User: What chemical problem does this site on the HIT domain-containing protein from Pseudomonadota pose for an antibody Fv?

Target: MTNCVLCKDELKPEEGQLIWRGDDCRVIMVNDPDLPGFCRVIWNRHVAEMTDLSYGERDHLMTLVFAVEEAVRHVMHPDKVNIAALGNMVPHIHWHVIPRFKDDAFFPGSAWSKKTQETKASTLEARRKKSQELPAAIKSVIANLS

Starting Fv: VH: QVQLQESGPGLVKPSETLSLTCTVSGVIVGKTINHWVRQAPGKGLEWLGVIRNGGITNYNTPFTSRLTISVDTSKNQFSLKLSSVTAADTAVYYCARLKGSVIAHWGQGTLVTVSS VL: EIVLTQSPDFQSVTPKEKVTITCRASQSIKSGLHWYQQKPDQSPKLLIKHASTLLSGIPSRFSGSGSGTDFTLTINSLEAEDAATYYCQQNHQYPITFGQGTKLEIK

This is the structural model for those sequences.
Amino acid sequence: MTNCVLCKDELKPEEGQLIWRGDDCRVIMVNDPDLPGFCRVIWNRHVAEMTDLSYGERDHLMTLVFAVEEAVRHVMHPDKVNIAALGNMVPHIHWHVIPRFKDDAFFPGSAWSKKTQETKASTLEARRKKSQELPAAIKSVIANLS
Amino acid sequence: QVQLQESGPGLVKPSETLSLTCTVSGVIVGKTINHWVRQAPGKGLEWLGVIRNGGITNYNTPFTSRLTISVDTSKNQFSLKLSSVTAADTAVYYCARLKGSVIAHWGQGTLVTVSS
Amino acid sequence: EIVLTQSPDFQSVTPKEKVTITCRASQSIKSGLHWYQQKPDQSPKLLIKHASTLLSGIPSRFSGSGSGTDFTLTINSLEAEDAATYYCQQNHQYPITFGQGTKLEIK
């Protein structure tokens, strides 16, 4: 799809940072001011639904999603990780991997819900700083898969 | 560099259990997708099954009642057990793993003969 | 189960000639078809993935085409080292299946 934002594989700096690119998938860190460490695993070709992928493709994609979750857990030490596909706004396969904290702005709701609280500014800044370790950690875990 | 090596007995008696281990280096076995494939002498390739992170398996239909694939993360190994073997199970057995979405890394293969 | 039928089963070929091997799937597998080369006493080697994508390090004389049910592996100018058995394989759905193989020999 020529109008799909994920098909163009163009990432503006205010949107996030490319961490890793393979033949079939890529991983980004989303620039989210409230949820430091928010990552996405994006299928490179335009495919709308997981069951449109071959089993080999599903296996590859989910292996990467789990690798990203592992890195997020190790670096961010969250209270919980949320893993979600969704995709109503952009019907192109991508998986969200989101470190969640009991004091984050949306807890216990999803990252798409209304804010329920403000995270202490010093805590949020510490998490943003910590999230800068994610690109290297994710690359390292993915390298161990190949 | 990823390397896979099959090991186990080369001779198994009928009705017993064929047991093989694949030792993996260069990657962490519990984080990868791991397959077993076999080839009877003079015949084509036959997929046996797969094990994924978390121990989730899929087995080829003829083997669902006899085949077990498992992972030992402490030894960086994955294993195959095929129960109630007959002469028809004589084959070279390969462990294999994905590169991306496709099987691309193969062990050297080990011949297992089922005979009295 | 998706059956892959290769043609021919066997072919004796003169060096420098073009070789065409076909693989037909019993139902659509889109582009989930891959080609392997296996030399005697060796493990299979992946040549082409997703019908037409040549793996790094594989000579450019190899190419693949097709989608859906009909797929072709082509060797444009056969070399002596290409004598091997060639398998197509699908991973579009479980169980993963292989074609029966095509053995190429050098005259």
């Amino acid at each position: 799809m020529t109008n799909c934002v994920l098909c163009k594989d163009e990432l503006k700096p205010e949107e996030g940072q490319l961490i890793w690119r393979g033949d079939d998938c890529r991983v980004i860190m989303v620039n989210d001011p409230d949820l430091p460490g928010f990552c996405r695993v994006i299928w490179n070709r335009h495919v709308a639904e997981m069951t449109d992928l071959s089993y080999g493709e599903r296996d590859h994609l989910m292996t990467l999603v789990f690798a990203v979750e592992e890195a997020v857990r190790h670096v961010m030490h969250p209270d919980k990780v949320n893993i979600a596909a969704l995709g109503n706004m952009v019907p192109h396969i991508h998986w969200h991997v989101i470190p969640r904290f009991k004091d984050d702005a949306f807890f216990p709701g999803s990252a798409w819900s209304k804010k329920t609280q403000e995270t202490k500014a010093s805590t949020l800044e510490a998490r943003r700083k910590k999230s800068q370790e994610l690109p290297a950690a994710i690359k390292s875990v993915i390298a161990n898969l190949s | 560099q990823v390397q896979l090596q099959e090991s186990g007995p080369g001779l198994v008696k009928p009705s017993e259990t064929l047991s093989l281990t694949c030792t993996v280096s260069g990657v962490i076995v519990g984080k990868t997708i791991n397959h077993w494939v076999r080839q009877a002498p003079g015949k084509g390739l036959e997929w046996l099954g797969v094990i994924r992170n978390g121990g989730i398996t899929n087995y080829n239909t003829p083997f669902t009642s006899r085949l077990t694939i498992s992972v030992d993360t402490s030894k960086n190994q994955f294993s195959l057990k095929l129960s109630s073997v007959t002469a028809a199970d004589t084959a070279v057995y390969y462990c294999a793993r994905l590169k991306g979405s496709v099987i691309a890394h193969w062990g050297q293969g080990t011949l297992v003969t089922v005979s009295s | 189960e998706i059956v892959l039928t290769q043609s021919p089963d066997f072919q004796s070929v003169t060096p420098k000639e073009k070789v065409t091997i076909t693989c037909r799937a019993s139902q659509s597998i889109k582009s989930g078809l891959h080609w392997y080369q296996q030399k005697p006493d060796q493990s299979p080697k992946l040549l082409i993935k997703h019908a037409s994508t040549l793996l790094s390090g594989i000579p450019s004389r190899f190419s693949g085409s097709g989608s859906g049910t009909d797929f072709t592996l082509t060797i444009n100018s056969l070399e002596a080292e290409d004598a091997a058995t060639y398998y197509c394989q699908q991973n579009h759905q479980y169980p993963i299946t292989f074609g029966q193989g095509t053995k190429l020999e050098i005259k």

Model: The site is largely helical and rich in acids, including target Asp23, Asp59 and Glu70, mixed with nonpolar surfaces at Tyr55, Phe66 and Leu145. A binder has to cover it while compensating charged groups for the water they lose. Nothing here is measured in a lab: the structures and the effect of each substitution are computed predictions. Numbering runs sequentially along each chain.

User: Is the heavy-chain Gly100→Tyr mutant a stronger or weaker binder than the starting parent?

Model: Neither; it is predicted to be about on par. In CDR-H3, the glycine backbone hydrogen-bonds to target His60, whereas tyrosine only grazes target Asp23 and Asp24. New contacts may offset the lost bond: heavy-chain Leu98 rests against target Asp59 and His60, and light-chain His50 hydrogen-bonds to target Glu57. The parent stays.

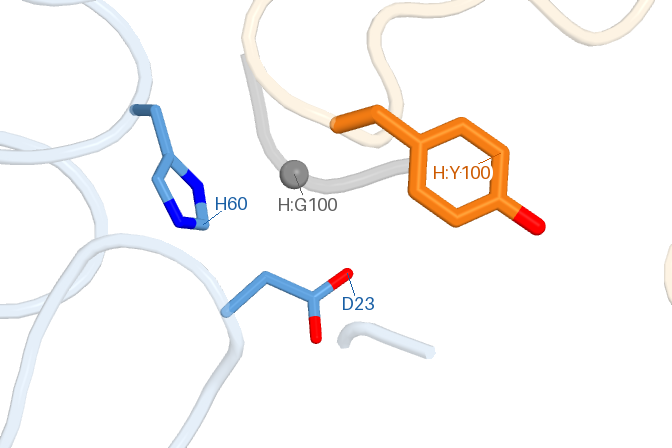
Heavy-chain Gly100→Tyr, with the old residue in gray, the new one in orange, and target Asp23 and His60 in blue. In every panel, a dashed line is a polar contact in that particular model; the text counts only contacts that most of the models share.

User: How would heavy-chain Ile33→Lys change engagement with the target?

Model: It weakens predicted engagement. This CDR-H1 isoleucine lies against target Asp59, and the lysine mutant cannot be placed reliably. A positive charge beside an acid looks attractive, but the spot may suit a compact nonpolar side chain better than a long, charged one. Isoleucine is kept.

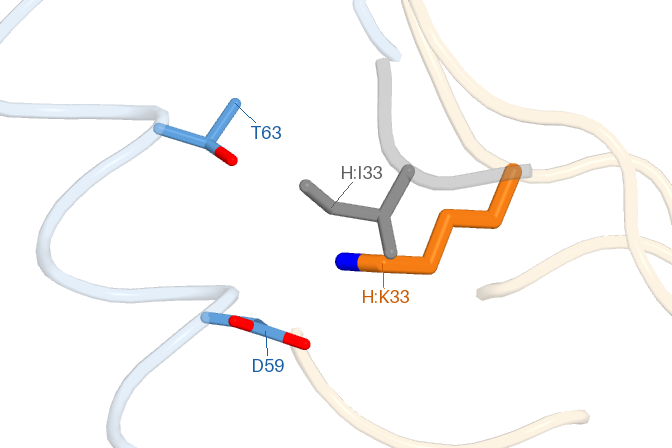
Heavy-chain Ile33→Lys with target Asp59 and Thr63.

User: In which direction do heavy-chain Lys31→Ile and Gly100→Leu together shift affinity?

Model: Downward; predicted affinity drops. Isoleucine cannot make the salt bridge from CDR-H1 Lys31 to target Glu70, and leucine adds bulk where the glycine backbone meets target His60. The mutant's geometry is uncertain, and either substitution could be responsible. Neither is carried forward.

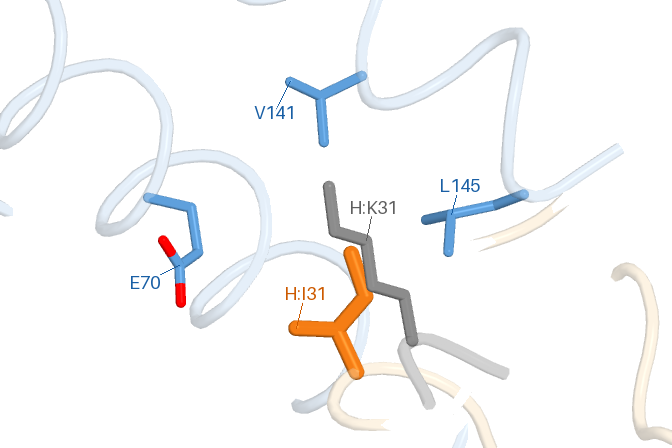
Heavy-chain Lys31→Ile with target Glu70, Val141 and Leu145.

User: Is the heavy-chain Gly100→Val mutant expected to keep, gain or lose binding?

Model: It is expected to lose binding, so glycine stays. No dependable arrangement replaces the parent's, with its backbone bond to target His60. Size alone is an unlikely cause, since the larger tyrosine is tolerated. Valine branches right beside the backbone, which may restrict the loop's shape.

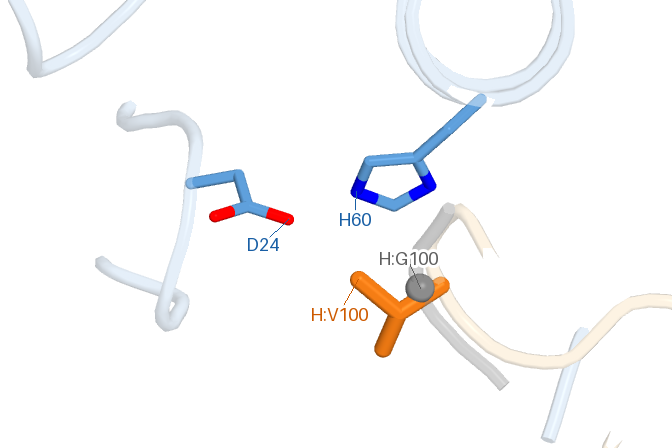
Heavy-chain Gly100→Val with target Asp24 and His60.

User: Would light-chain His92→Gln count as an affinity-maturing substitution?

Model: Yes, it is predicted to mature affinity. This CDR-L3 position keeps its backbone-to-backbone hydrogen bond with target Tyr55, and glutamine adds contact with target Ser54. A flexible, neutral amide may fit beside that small polar residue more easily than a rigid ring. This mutant becomes the parent.

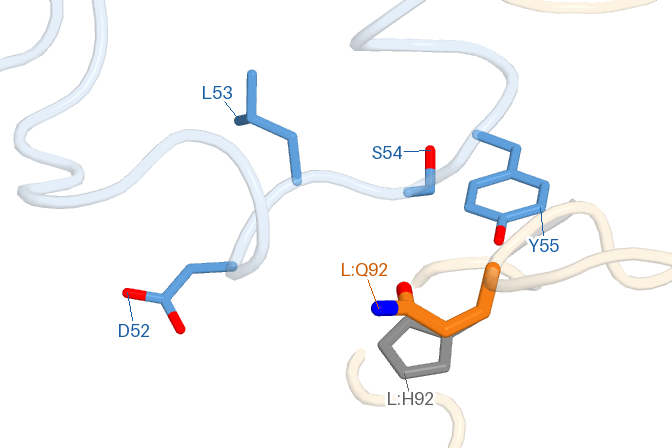
Light-chain His92→Gln with target Asp52, Leu53, Ser54 and Tyr55.

User: Is a mutant with heavy-chain Asn53→Tyr and light-chain Ile96→Trp stronger or weaker than that parent?

Model: Stronger, by prediction. In CDR-H2, asparagine contacts only target Phe66, while tyrosine spreads across target Asp59, Met62 and Phe66. In CDR-L3, isoleucine has no consistent contact, while tryptophan reaches target Gly56. Heavy-chain Val2 also meets target Ser146, though a salt bridge from light-chain Lys30 to target Asp52 disappears. The larger rings plausibly fill space at the interface, but their contributions cannot be separated. Both enter the parent.

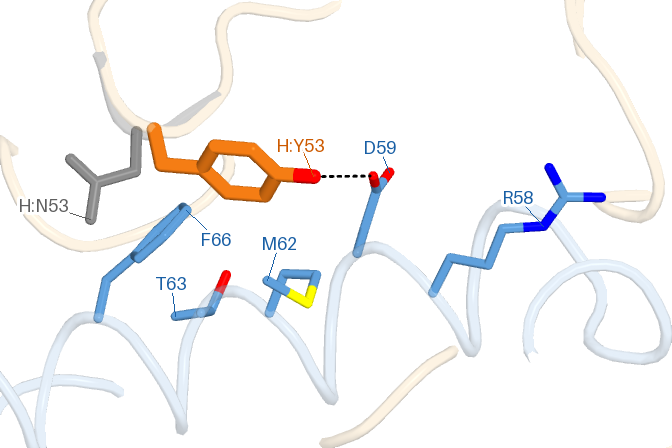
Heavy-chain Asn53→Tyr with target Arg58, Asp59, Met62, Thr63 and Phe66.

User: What do heavy-chain Val27→Thr and Ser101→Lys do to engagement?

Model: They greatly weaken predicted engagement. In the parent, CDR-H1 Val27 nestles against the target's last residues, Asn144, Leu145 and Ser146, and CDR-H3 Ser101 sits against target Gly56 and Glu57. Threonine puts a hydroxyl in place of a methyl group, and lysine may be too long to fit against the helix. With no trustworthy structure for the mutant, both explanations are tentative. The parent stands.

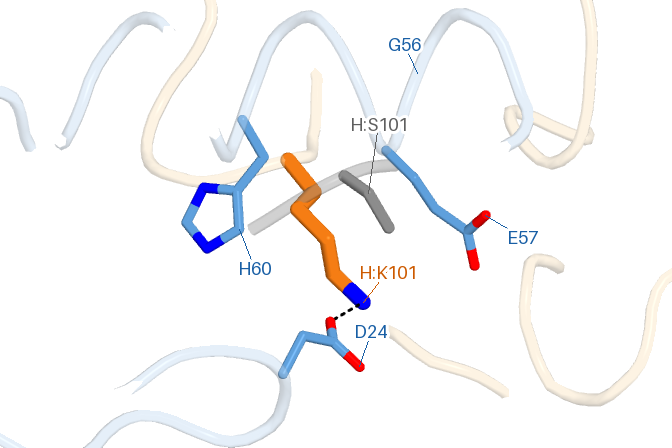
Heavy-chain Ser101→Lys with target Asp24, Gly56, Glu57 and His60.

User: Predict which way heavy-chain Lys31→His with Ser101→Tyr moves affinity.

Model: Downward; affinity is expected to fall. Histidine trades the salt bridge to target Glu70 for a hydrogen bond. Tyrosine keeps serine's contacts and adds target Asp24 and His60, and the heavy-chain Gly100 backbone picks up a bond to that histidine. However, heavy-chain Val27 leaves target Leu145 and Ser146, and heavy-chain Ile28 loses its backbone bond to target Asn144. The losses along CDR-H1 may outweigh the gains in CDR-H3. Neither substitution is kept.

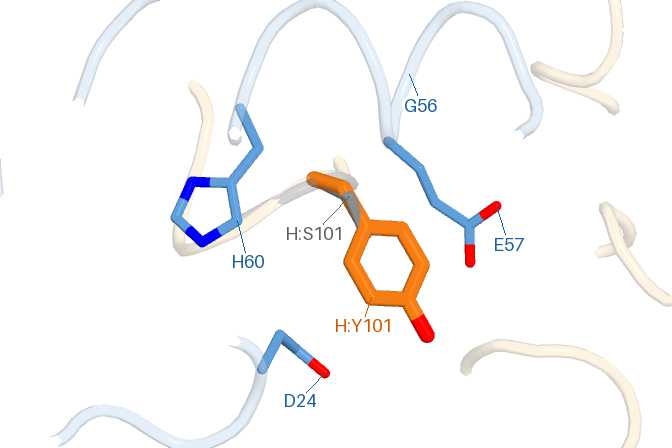
Heavy-chain Ser101→Tyr with target Asp24, Gly56, Glu57 and His60.

User: Should light-chain Gly32→Ala keep, gain or lose binding?

Model: It is predicted to gain binding. This CDR-L1 glycine makes no lasting contact, and alanine only brushes target Ser54. So faint a contact hardly explains the gain, though the methyl group might also steady the loop. Alanine joins the parent.

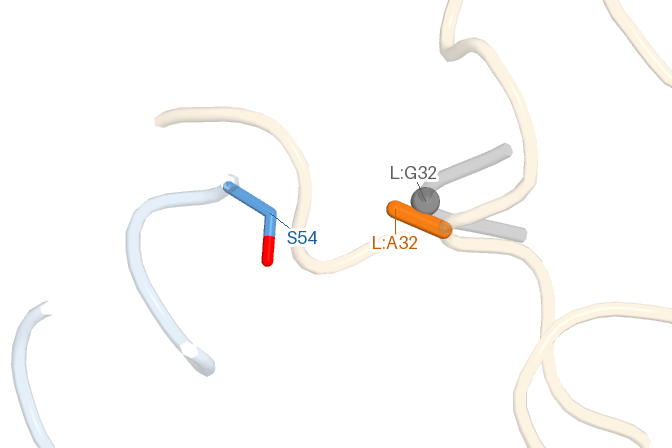
Light-chain Gly32→Ala with target Ser54.

User: Does heavy-chain Arg52→Glu mature affinity?

Model: No, it sharply erodes predicted affinity. This CDR-H2 arginine lies against target Asp59 and forms a salt bridge with it. Glutamate places a negative charge near the same carboxylate, probably turning attraction into repulsion. Arginine stays.

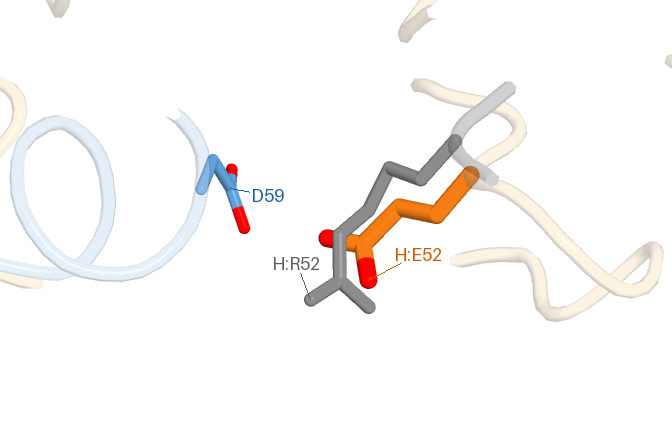
Heavy-chain Arg52→Glu with target Asp59.

User: Does light-chain Asn91→Asp make a stronger or weaker binder than the parent?

Model: A weaker one, as modelled. The CDR-L3 asparagine makes backbone-to-backbone bonds with target Tyr55 and Gly56, and aspartate keeps only the first. Light-chain Gln92 loses its hold on target Ser54 and Tyr55, while heavy-chain Ser101 leaves target Gly56 and gains a hydrogen bond to target Asp24. Although the shape hardly changes, an added negative charge near this acidic surface may unsettle the backbone pairing. Asparagine is retained.

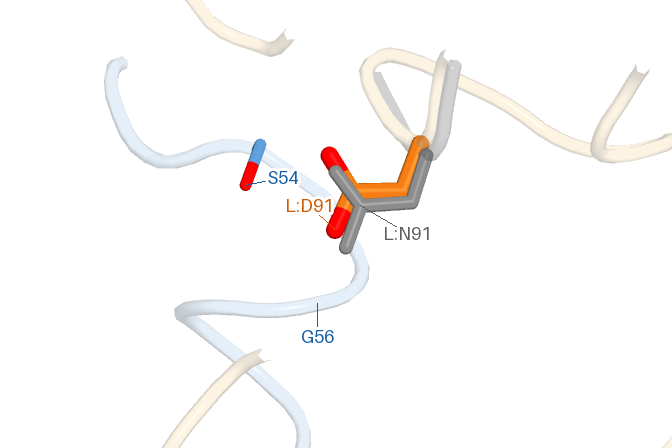
Light-chain Asn91→Asp with target Ser54 and Gly56.

User: How would heavy-chain Leu98→Ala with light-chain Trp96→Tyr alter engagement?

Model: The pair strengthens predicted engagement. Where tryptophan simply rests on target Gly56, tyrosine hydrogen-bonds to its backbone. At heavy-chain position 98 in CDR-H3, neither residue touches the target consistently, so any effect there is probably indirect. Heavy-chain Tyr53 gains a hydrogen bond to target Glu70, and heavy-chain Arg97 gains one to the target Leu145 backbone. Packing is lost between heavy-chain Lys31 and target Glu70, and between heavy-chain Tyr53 and target Met62. Better polar pairing may explain the result, though neither substitution can be credited alone. Both are carried forward.

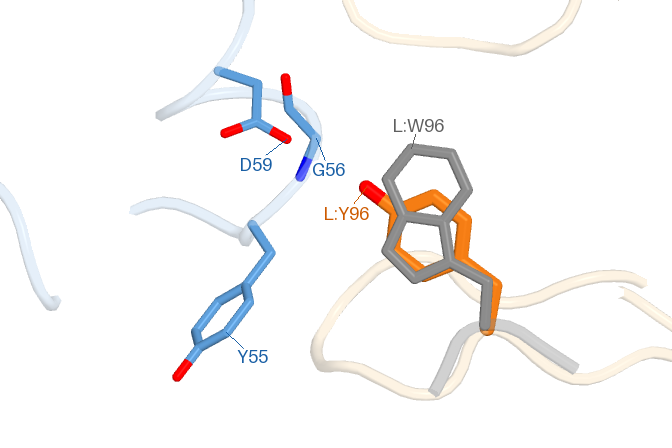
Light-chain Trp96→Tyr with target Tyr55, Gly56 and Asp59.

User: Which way does heavy-chain Thr32→Gly shift affinity?

Model: Upward; computed affinity rises. This CDR-H1 threonine leans on target Leu145, whereas glycine only skims target Asn144 and Leu145. Heavy-chain Lys31 now contacts target Asn144, and heavy-chain Arg97 bonds to that residue's backbone, while heavy-chain Ile28 loses its own bond there. Removing the side chain may let its neighbours settle around the target's tail. This mutant becomes the parent.

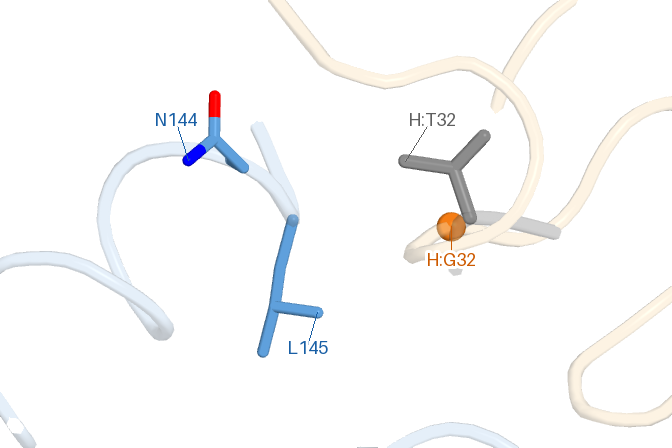
Heavy-chain Thr32→Gly with target Asn144 and Leu145.

User: Is heavy-chain Tyr53→Phe likely to keep, gain or lose binding?

Model: It is expected to keep about the same binding. Phenylalanine still lies against target Phe66 but gives up both packing and the hydrogen bond with target Glu70. Heavy-chain Ile28 regains its backbone bond to target Asn144. The hydroxyl therefore seems dispensable, or its loss is compensated. The parent keeps tyrosine.

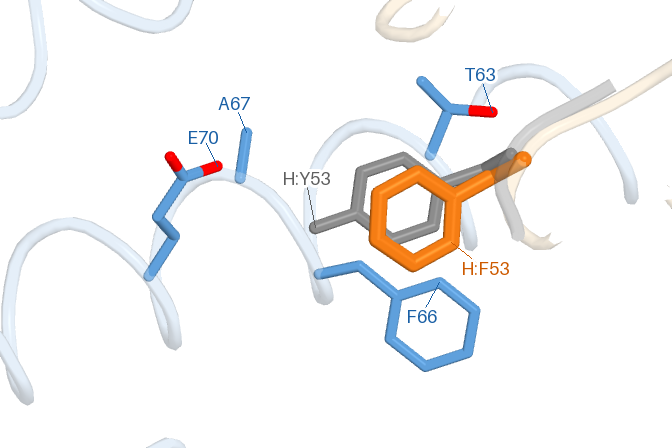
Heavy-chain Tyr53→Phe with target Thr63, Phe66, Ala67 and Glu70.

User: Which design ranks best overall?

Model: The current parent, which is predicted to bind far better than the start. It carries heavy-chain Thr32→Gly, Asn53→Tyr and Leu98→Ala, and light-chain Gly32→Ala, His92→Gln and Ile96→Tyr.

Final Fv: VH: QVQLQESGPGLVKPSETLSLTCTVSGVIVGKGINHWVRQAPGKGLEWLGVIRYGGITNYNTPFTSRLTISVDTSKNQFSLKLSSVTAADTAVYYCARAKGSVIAHWGQGTLVTVSS VL: EIVLTQSPDFQSVTPKEKVTITCRASQSIKSALHWYQQKPDQSPKLLIKHASTLLSGIPSRFSGSGSGTDFTLTINSLEAEDAATYYCQQNQQYPYTFGQGTKLEIK

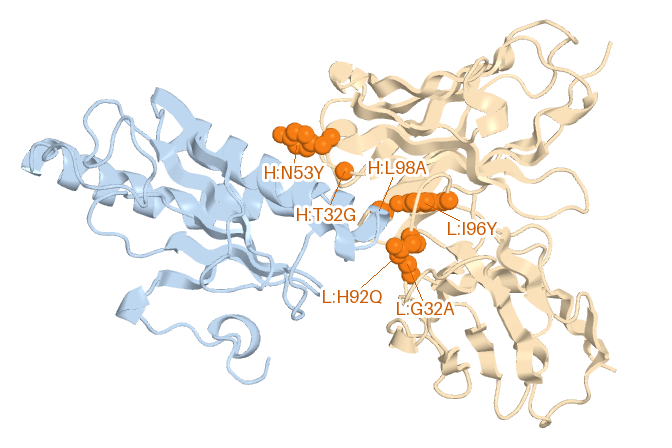
The final complex, with the target in pale blue, the binder in pale orange and side chains that differ from the start as orange spheres.

User: What does this target want from a binder?

Model: The predictions favor well-placed positive charges facing its acids, most clearly heavy-chain Arg52 at target Asp59, which heavy-chain Ile33 and light-chain Tyr94 also contact. Heavy-chain Lys31 pairs with target Glu70 and light-chain Lys49 with target Asp23, though no mutant isolates either.

They also favor neutral amides at light-chain 91 and 92, whose backbones pair with the target's Tyr55–Gly56 stretch, and an aromatic ring at heavy-chain 53 against target Phe66. Light-chain Tyr96, favored together with heavy-chain Ala98, bonds to the target Gly56 backbone. Heavy-chain Val27 and Arg97 hold the target's tail. Small residues suit several nearby positions: glycine at heavy-chain 32, alanine at light-chain 32 and, less certainly, serine at heavy-chain 101.

The predictions disfavor acids at heavy-chain 52 and light-chain 91, valine at heavy-chain 100, and lysine at heavy-chain 33. Even on this acidic surface, a positive charge appears useful only where its side chain fits.